# A two-helix minibinder against a DUF4939 protein

The target, a DUF4939 domain-containing protein from Phellinidium pouzarii (possibly one domain of it): MSTPAPIGEARISKPNNFDGDKGYAHHFLSSCEAYLSLNEQVYNTDKRKIIFVLSFMLEKAAGDWATNCTTIALAPNPITNTPTSFGTWQNFVNNFRNTFITTNDSADA

The starting binder, 68 residues long: SLSEEEKKEIKKELEELYSAQYRFAQLLKQIKGLMEKTDPSNPLAIELISFAEEKLAGTARQIKEVEQ

Backbone model:
Amino acid sequence: MSTPAPIGEARISKPNNFDGDKGYAHHFLSSCEAYLSLNEQVYNTDKRKIIFVLSFMLEKAAGDWATNCTTIALAPNPITNTPTSFGTWQNFVNNFRNTFITTNDSADA
Amino acid sequence: SLSEEEKKEIKKELEELYSAQYRFAQLLKQIKGLMEKTDPSNPLAIELISFAEEKLAGTARQIKEVEQ
Repeated sequence: MSTPAPIGEARISKPNNFDGDKGYAHHFLSSCEAYLSLNEQVYNTDKRKIIFVLSFMLEKAAGDWATNCTTIALAPNPITNTPTSFGTWQNFVNNFRNTFITTNDSADA
Repeated sequence: SLSEEEKKEIKKELEELYSAQYRFAQLLKQIKGLMEKTDPSNPLAIELISFAEEKLAGTARQIKEVEQ
């Protein structure tokens, strides 16, 4: 038997849109990671994983941050001749955490 | 005739599909705008546009199926 089954995107709940509210940042990222883990055949490169996350970041601080990420990724660097790239998934996740996830902070505002 | 639970599930599914449609339309607009400003042959941008268009087409088909 050599007929491969078609592989499609799993029909599980997608993350909610993220607007930069730090109270929801951890949940948003965890939801993205869960969805990507269950859909690895569709999201089989770092750039696909990154653009999946960015697609939920349309408004307010998240929208501004995502636009900057995309602008940087698509801009050629004439000094280093580096090809356009989002970089690695790990680096993206670290940058997201550094920007939107704070440690044990119940600060007043 | 549909049950109240079935109507609720259909409404939720349509809301998610319209949200996905909006998300990928905005992504496509953003990437195309950046290509026009930089390099229309940018291979990363071309790949991302193809991905967004594929998602839009799939979303449109799913909306049609649910609305039947």

All structures and outcomes described here were predicted by computer, and none was measured.

The site combined target helices and loops. On binder helix 1, Tyr22 and Arg23 lay against target Leu58, Leu27 against target Ile51, and Gln30 and Leu34 along the target's Thr67 to Leu74 stretch. The binder's loop contributed hydrogen bonds through Asn42. On helix 2, Leu44, Leu48 and Phe51 covered a nonpolar surface including target Tyr43, Ile51 and Phe86, while Glu47 and Lys55 formed salt bridges with target Lys47 and Glu9.

## Charged contacts at binder Arg23 and Glu47

Bearing Arg23Lys, Leu27Val and Glu47Trp, the binder in the first trial was predicted to bind far less strongly than the starting design. Arg23 had rested on target Ser55, Phe56 and Leu58. No reliable complex emerged, so the explanation is an inference: lysine lacks arginine's broad, flat tip, valine reaches less far toward target Ile51, and tryptophan cannot form the salt bridge.

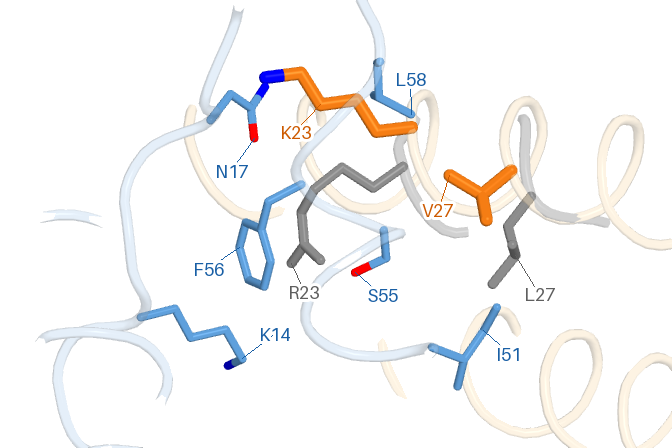
Arg23Lys and Leu27Val on the earlier pose, with old side chains gray, new ones orange and target residues, including Ile51, Ser55 and Leu58, blue. These views use one predicted model apiece and draw its polar contacts as dashes; the description keeps to bonds found in a majority of the models.

When Arg23Lys and Gln62Phe were introduced into the starting design, the prediction was much looser binding, again with no dependable placement. Gln62 had only grazed target Arg11, which cast suspicion on the loss of Arg23, although neither mutation was tested alone.

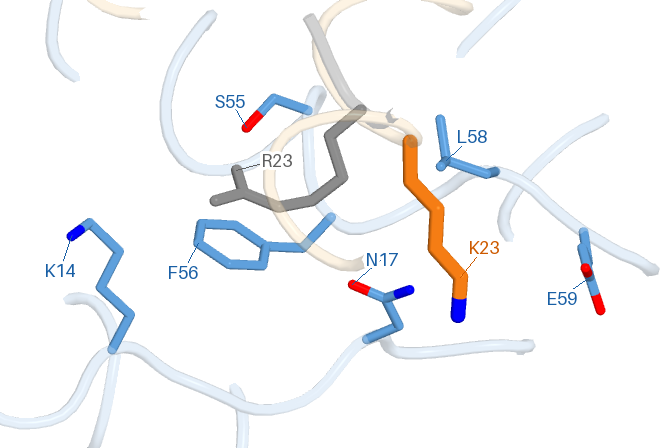
Arg23Lys on the earlier pose, near target Ser55, Phe56 and Leu58.

As far as predicted binding went, Leu27Ala with Glu47Arg was highly detrimental. The variant's position was uncertain, but alanine would probably leave target Ile51 less covered, and arginine would put a like charge beside target Lys47.

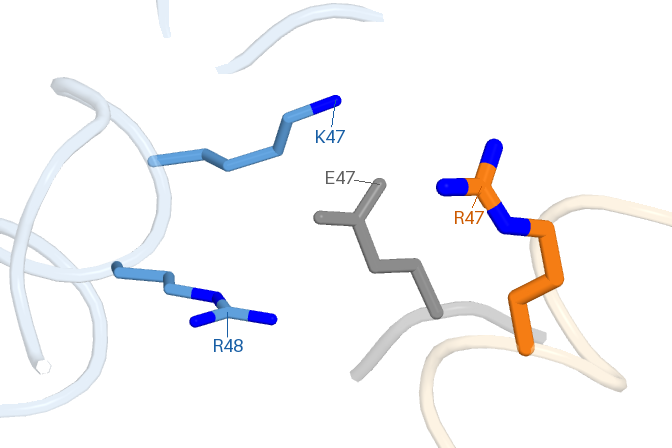
Glu47Arg on the earlier pose, beside target Lys47 and Arg48.

With Arg23Ser, Gln30Ser and Asn42Phe, computed binding weakened sharply, and no trustworthy structure resulted. Gln30 had hydrogen-bonded to target Thr67, and Asn42 to target Thr84 and the Leu74 backbone. The serines were perhaps too short for the old contacts, and a phenyl ring cannot replace an amide's hydrogen bonds.

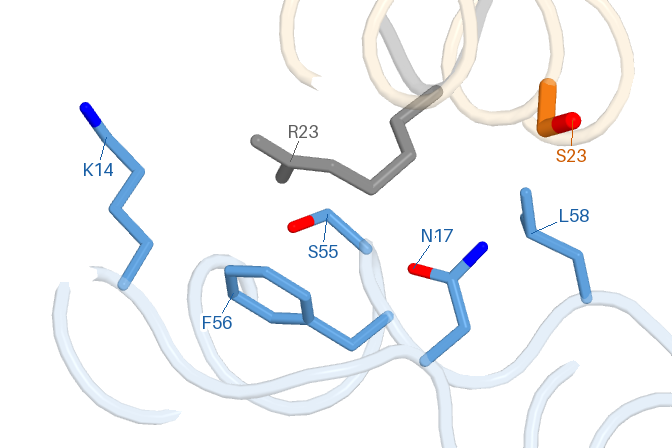
Arg23Ser on the earlier pose, near target Ser55, Phe56 and Leu58.

## The surface around target Ile51, Leu74 and Phe86

The modelled grip of the Ala20Ser, Leu34Ile and Ala52Leu variant tightened greatly. Ile34 kept leucine's contacts with target Thr70, Thr71 and Leu74. Ser20 and Leu52 just brushed target Lys14 and Ile51, respectively, where the alanines had made no lasting contact. Elsewhere, Leu27, Gln30 and Ile31 gained packing against target Ser55, Thr67 and Leu74, suggesting that helix 1 sat more snugly. No single mutation could be credited, and all three were carried forward in the best design so far.

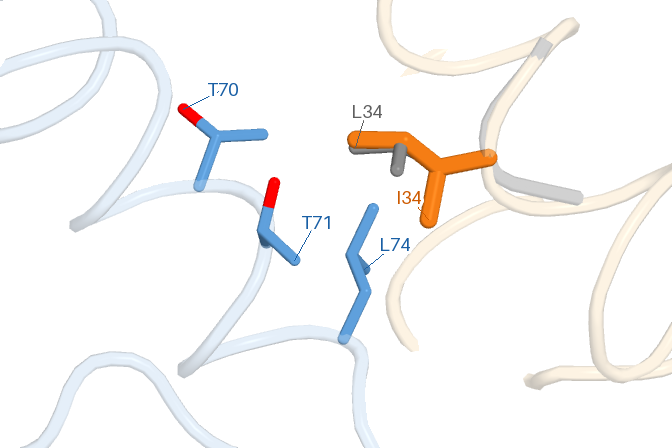
Leu34Ile beside target Thr70, Thr71 and Leu74.

The predicted consequence of adding Tyr22Asn, Leu44Pro and Gln62Phe was greatly weakened binding. Asn22 lost touch with target Leu58, and Phe62 only skimmed target Arg11. Leu44 had nestled among target Ala73, Leu74 and Thr84 to Phe86, whereas proline met only target Pro83. Binder Asn42 also lost its hold on target Thr84, so proline may have unsettled the start of helix 2.

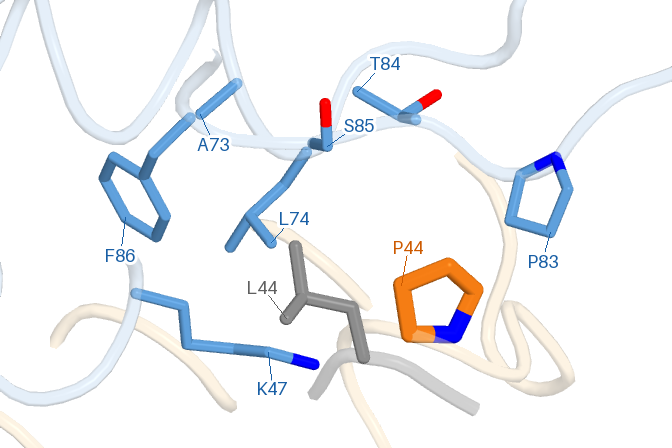
Leu44Pro among target Ala73, Leu74 and Pro83 to Phe86.

Bearing Gln30Lys, Glu47His and Leu48Phe, the binder was expected to bind less strongly than the best design so far. Lys30 kept a hydrogen bond to target Thr67 but lost one to Thr70, and His47 lay against target Lys47 without the salt bridge. Phe48 retained leucine's partners, target Lys47, Ile51 and Phe86, though its bulk may have disturbed neighboring contacts.

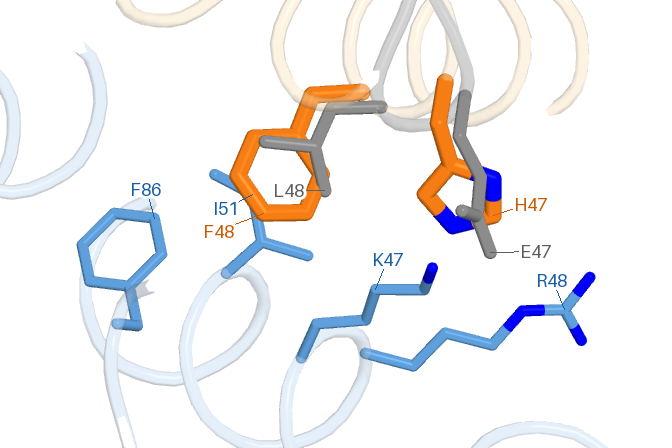
Leu48Phe and Glu47His near target Lys47, Ile51 and Phe86.

Introducing Phe24Leu, Glu47Leu and Phe51Tyr gave looser predicted binding. Leu24 no longer reached target Ser55, and Leu47 could not pair with the charge of target Lys47. The ring at position 51 stayed on target Arg48 but exchanged Val42 and Tyr43 for Ile51. Any of these changes could have contributed.

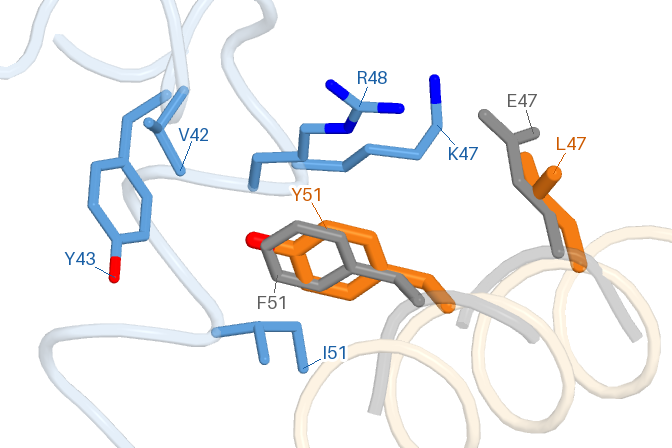
Phe51Tyr and Glu47Leu near target Val42, Tyr43, Lys47 and Arg48.

For computed binding, Ile34His with Leu48Trp was severely detrimental. His34 kept target Thr71 but gave up Thr70 and Leu74. Trp48 reached target Leu74 and hydrogen-bonded to the Lys47 backbone, yet binder Gln30 and Ile31 lost contacts. The large indole may have gained its interactions by crowding helix 1.

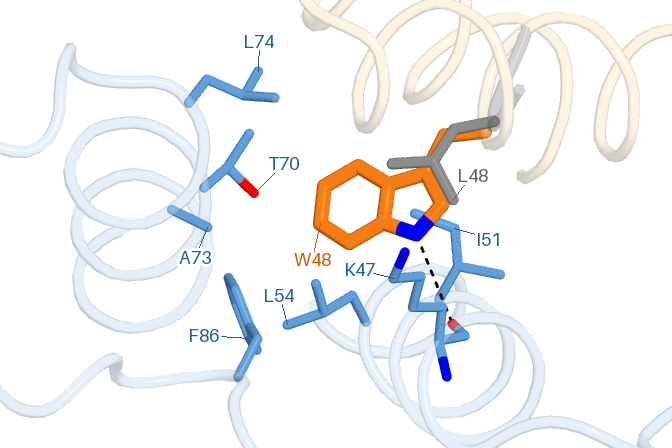
Leu48Trp among target Lys47, Ile51, Leu74 and Phe86.

With Ile31Tyr and Asn42Tyr, predicted binding weakened greatly. Tyr31 added target Ile51 and Thr70 to its Leu74 contact, but Tyr42 found no stable partner, and Gln30 let go of target Thr67. The extra packing apparently could not repay the lost hydrogen bonds.

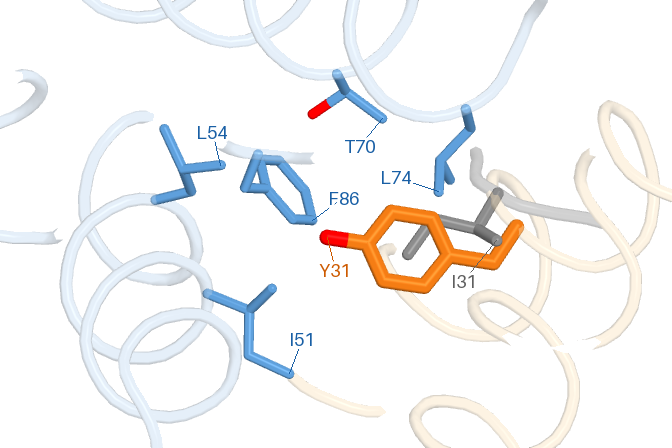
Ile31Tyr near target Ile51, Thr70 and Leu74.

## The target's N-terminal segment

The computed grip of the Thr59Phe and Gln62Arg variant tightened. Neither position had made a lasting contact in the best design so far. Now Phe59 lay on target Ile7 and Arg62 on target Pro6, while Lys55 gained packing against target Val42. An aromatic ring and arginine's long stem both suit such nonpolar partners, and the pair probably helped by extending the interface. Both mutations were carried forward.

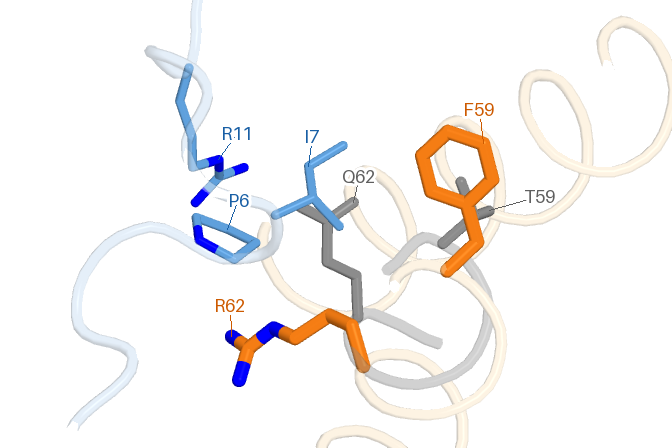
Gln62Arg and Thr59Phe beside target Pro6, Ile7 and Arg11.

## Across the binder's helices and loop

The expected consequence of adding Glu9Phe, Arg23Tyr and Phe24Met to this binder was much weaker binding. Position 9 remained out of contact, and Met24 still touched target Ser55. Tyr23 abandoned arginine's packing on target Ser55 and Phe56 for Asn17, Leu58 and Glu59, and its hydrogen bond moved from Ser55 to Glu59. With Tyr22 also leaving target Leu58, this looked like a poor exchange.

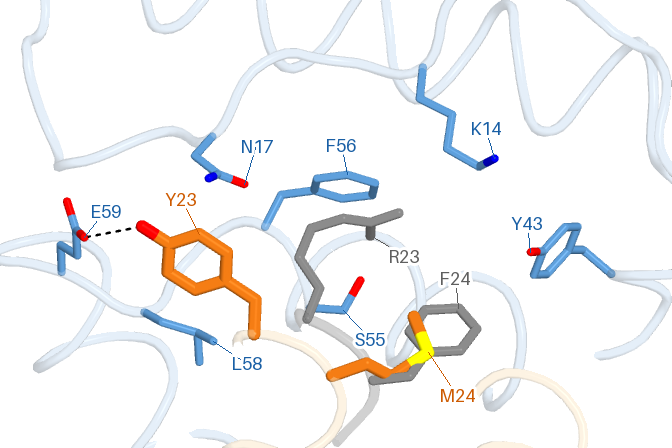
Arg23Tyr and Phe24Met near target Asn17, Ser55, Leu58 and Glu59.

Bearing Tyr22Phe, Ile31Val and Leu48Tyr, the binder was predicted to bind far less strongly. Phe22 and Val31 scarcely reached their former partners, target Leu58 and Leu74. Tyr48 kept target Ile51 and Phe86 but lost Lys47, and binder Leu27 came away from target Ile51. Once more, an aromatic residue at 48 accompanied losses elsewhere, consistent with crowding.

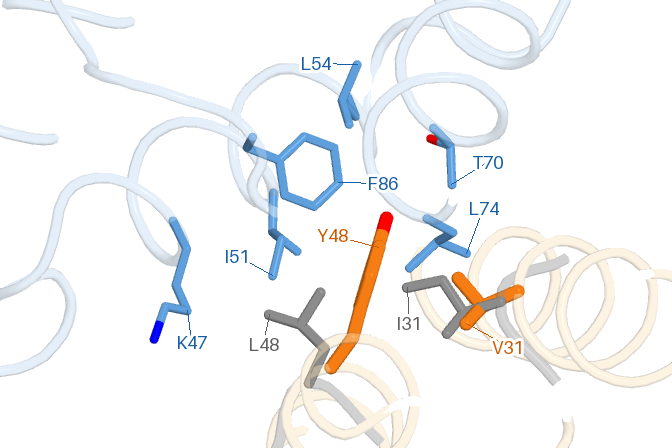
Leu48Tyr and Ile31Val among target Ile51, Leu74 and Phe86.

When Ile31Lys, Leu48Gln and Lys55Glu were introduced, modelled binding became far looser, and the binder could not be placed with confidence. Polar groups had replaced side chains that covered target Leu74, Ile51 and Phe86. Lys55 had bonded to the target's Ile7 backbone and paired with its Glu9, which glutamate would be expected to repel.

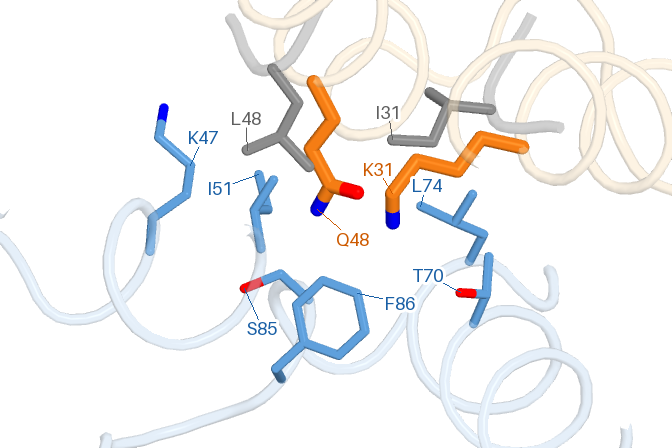
Ile31Lys and Leu48Gln near target Ile51, Leu74 and Phe86.

As far as predicted binding went, the combination of Glu13Leu, Ser20Ala and Asn42Gly was highly detrimental, and it left the complex ill defined. Glu13 and Ser20 had only brushed target Arg11 and Lys14. The likelier cause was therefore glycine, which removed the loop's hydrogen-bonding amide and may have added flexibility.

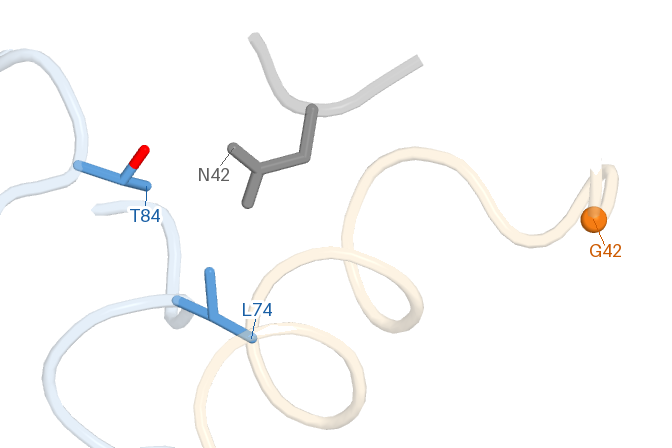
Asn42Gly on the earlier pose, beside target Leu74 and Thr84.

With Gln30Lys and Asp39Asn, computed binding held about steady, and neither mutation was kept. Lys30 again preserved the hydrogen bond to target Thr67 but not Thr70, while position 39 stayed off the interface. This tolerance suggested that the earlier decline involving Gln30Lys owed more to Glu47His or Leu48Phe.

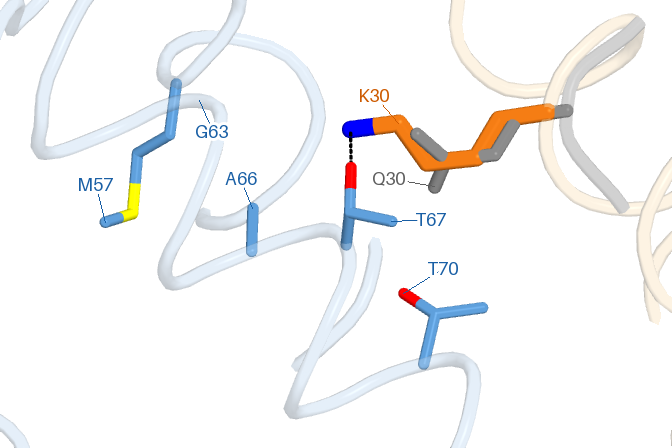
Gln30Lys near target Thr67 and Thr70.

The predicted grip of the Glu13Arg, Phe24Ile and Phe51His variant loosened greatly, and the binder shifted on the target. Arg13 made no lasting contact, and Ile24 moved from target Ser55 to Leu58. His51 left target Val42, Tyr43 and Arg48 for Ile51 and a hydrogen bond to Ser55, a partner that binder Arg23 lost. The smaller, more polar ring may have failed to hold helix 2 in place.

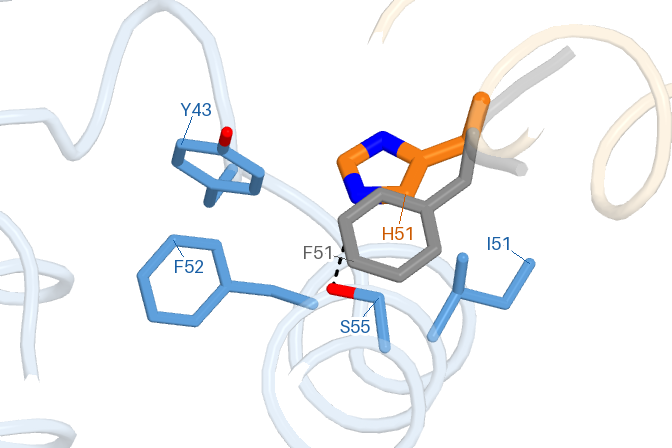
Phe51His near target Tyr43, Ile51 and Ser55, with the old binder laid onto the new pose.

## The interface as a whole

The best design overall carried Ala20Ser, Leu34Ile, Ala52Leu, Thr59Phe and Gln62Arg, and was predicted to bind far more strongly than the start. Its sequence was: SLSEEEKKEIKKELEELYSSQYRFAQLLKQIKGIMEKTDPSNPLAIELISFLEEKLAGFARRIKEVEQ

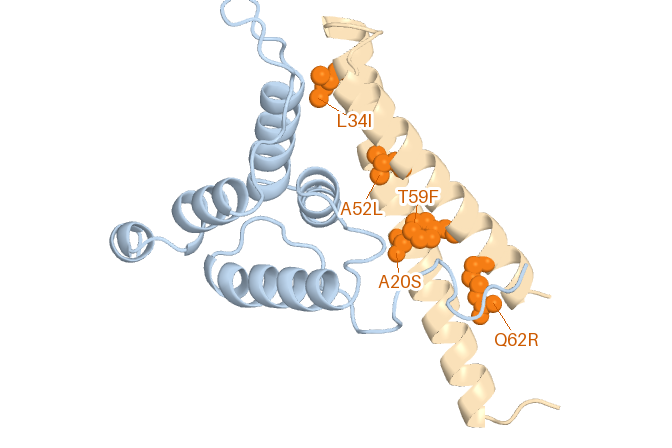
The final complex, with the target pale blue, the binder pale orange and side chains that differ from the start as orange spheres.

Because mutations always came in groups, preferences at single positions remain inferences. The predictions favored an aliphatic center, with Leu27, Ile31, Ile34, Leu44 and Leu48 covering target Ile51, Leu74 and Phe86, and Leu52 alongside. They also favored aromatic flanks, with Tyr22 on target Leu58, Phe24 on target Ser55 and Phe51 on target Val42 and Tyr43, and an extension through Phe59 and Arg62 onto target Ile7 and Pro6.

Among polar contacts, the predictions favored Arg23 at target Ser55, Asn42 at target Thr84 and the Leu74 backbone, and Glu47 and Lys55 opposite target Lys47 and Glu9. Position 30 accepted glutamine or lysine as a donor to target Thr67. They disfavored designs that replaced Arg23 or Asn42, broke the salt bridges, shortened Leu27, put proline at 44 or an aromatic ring at 48, or brought polar groups into the nonpolar center.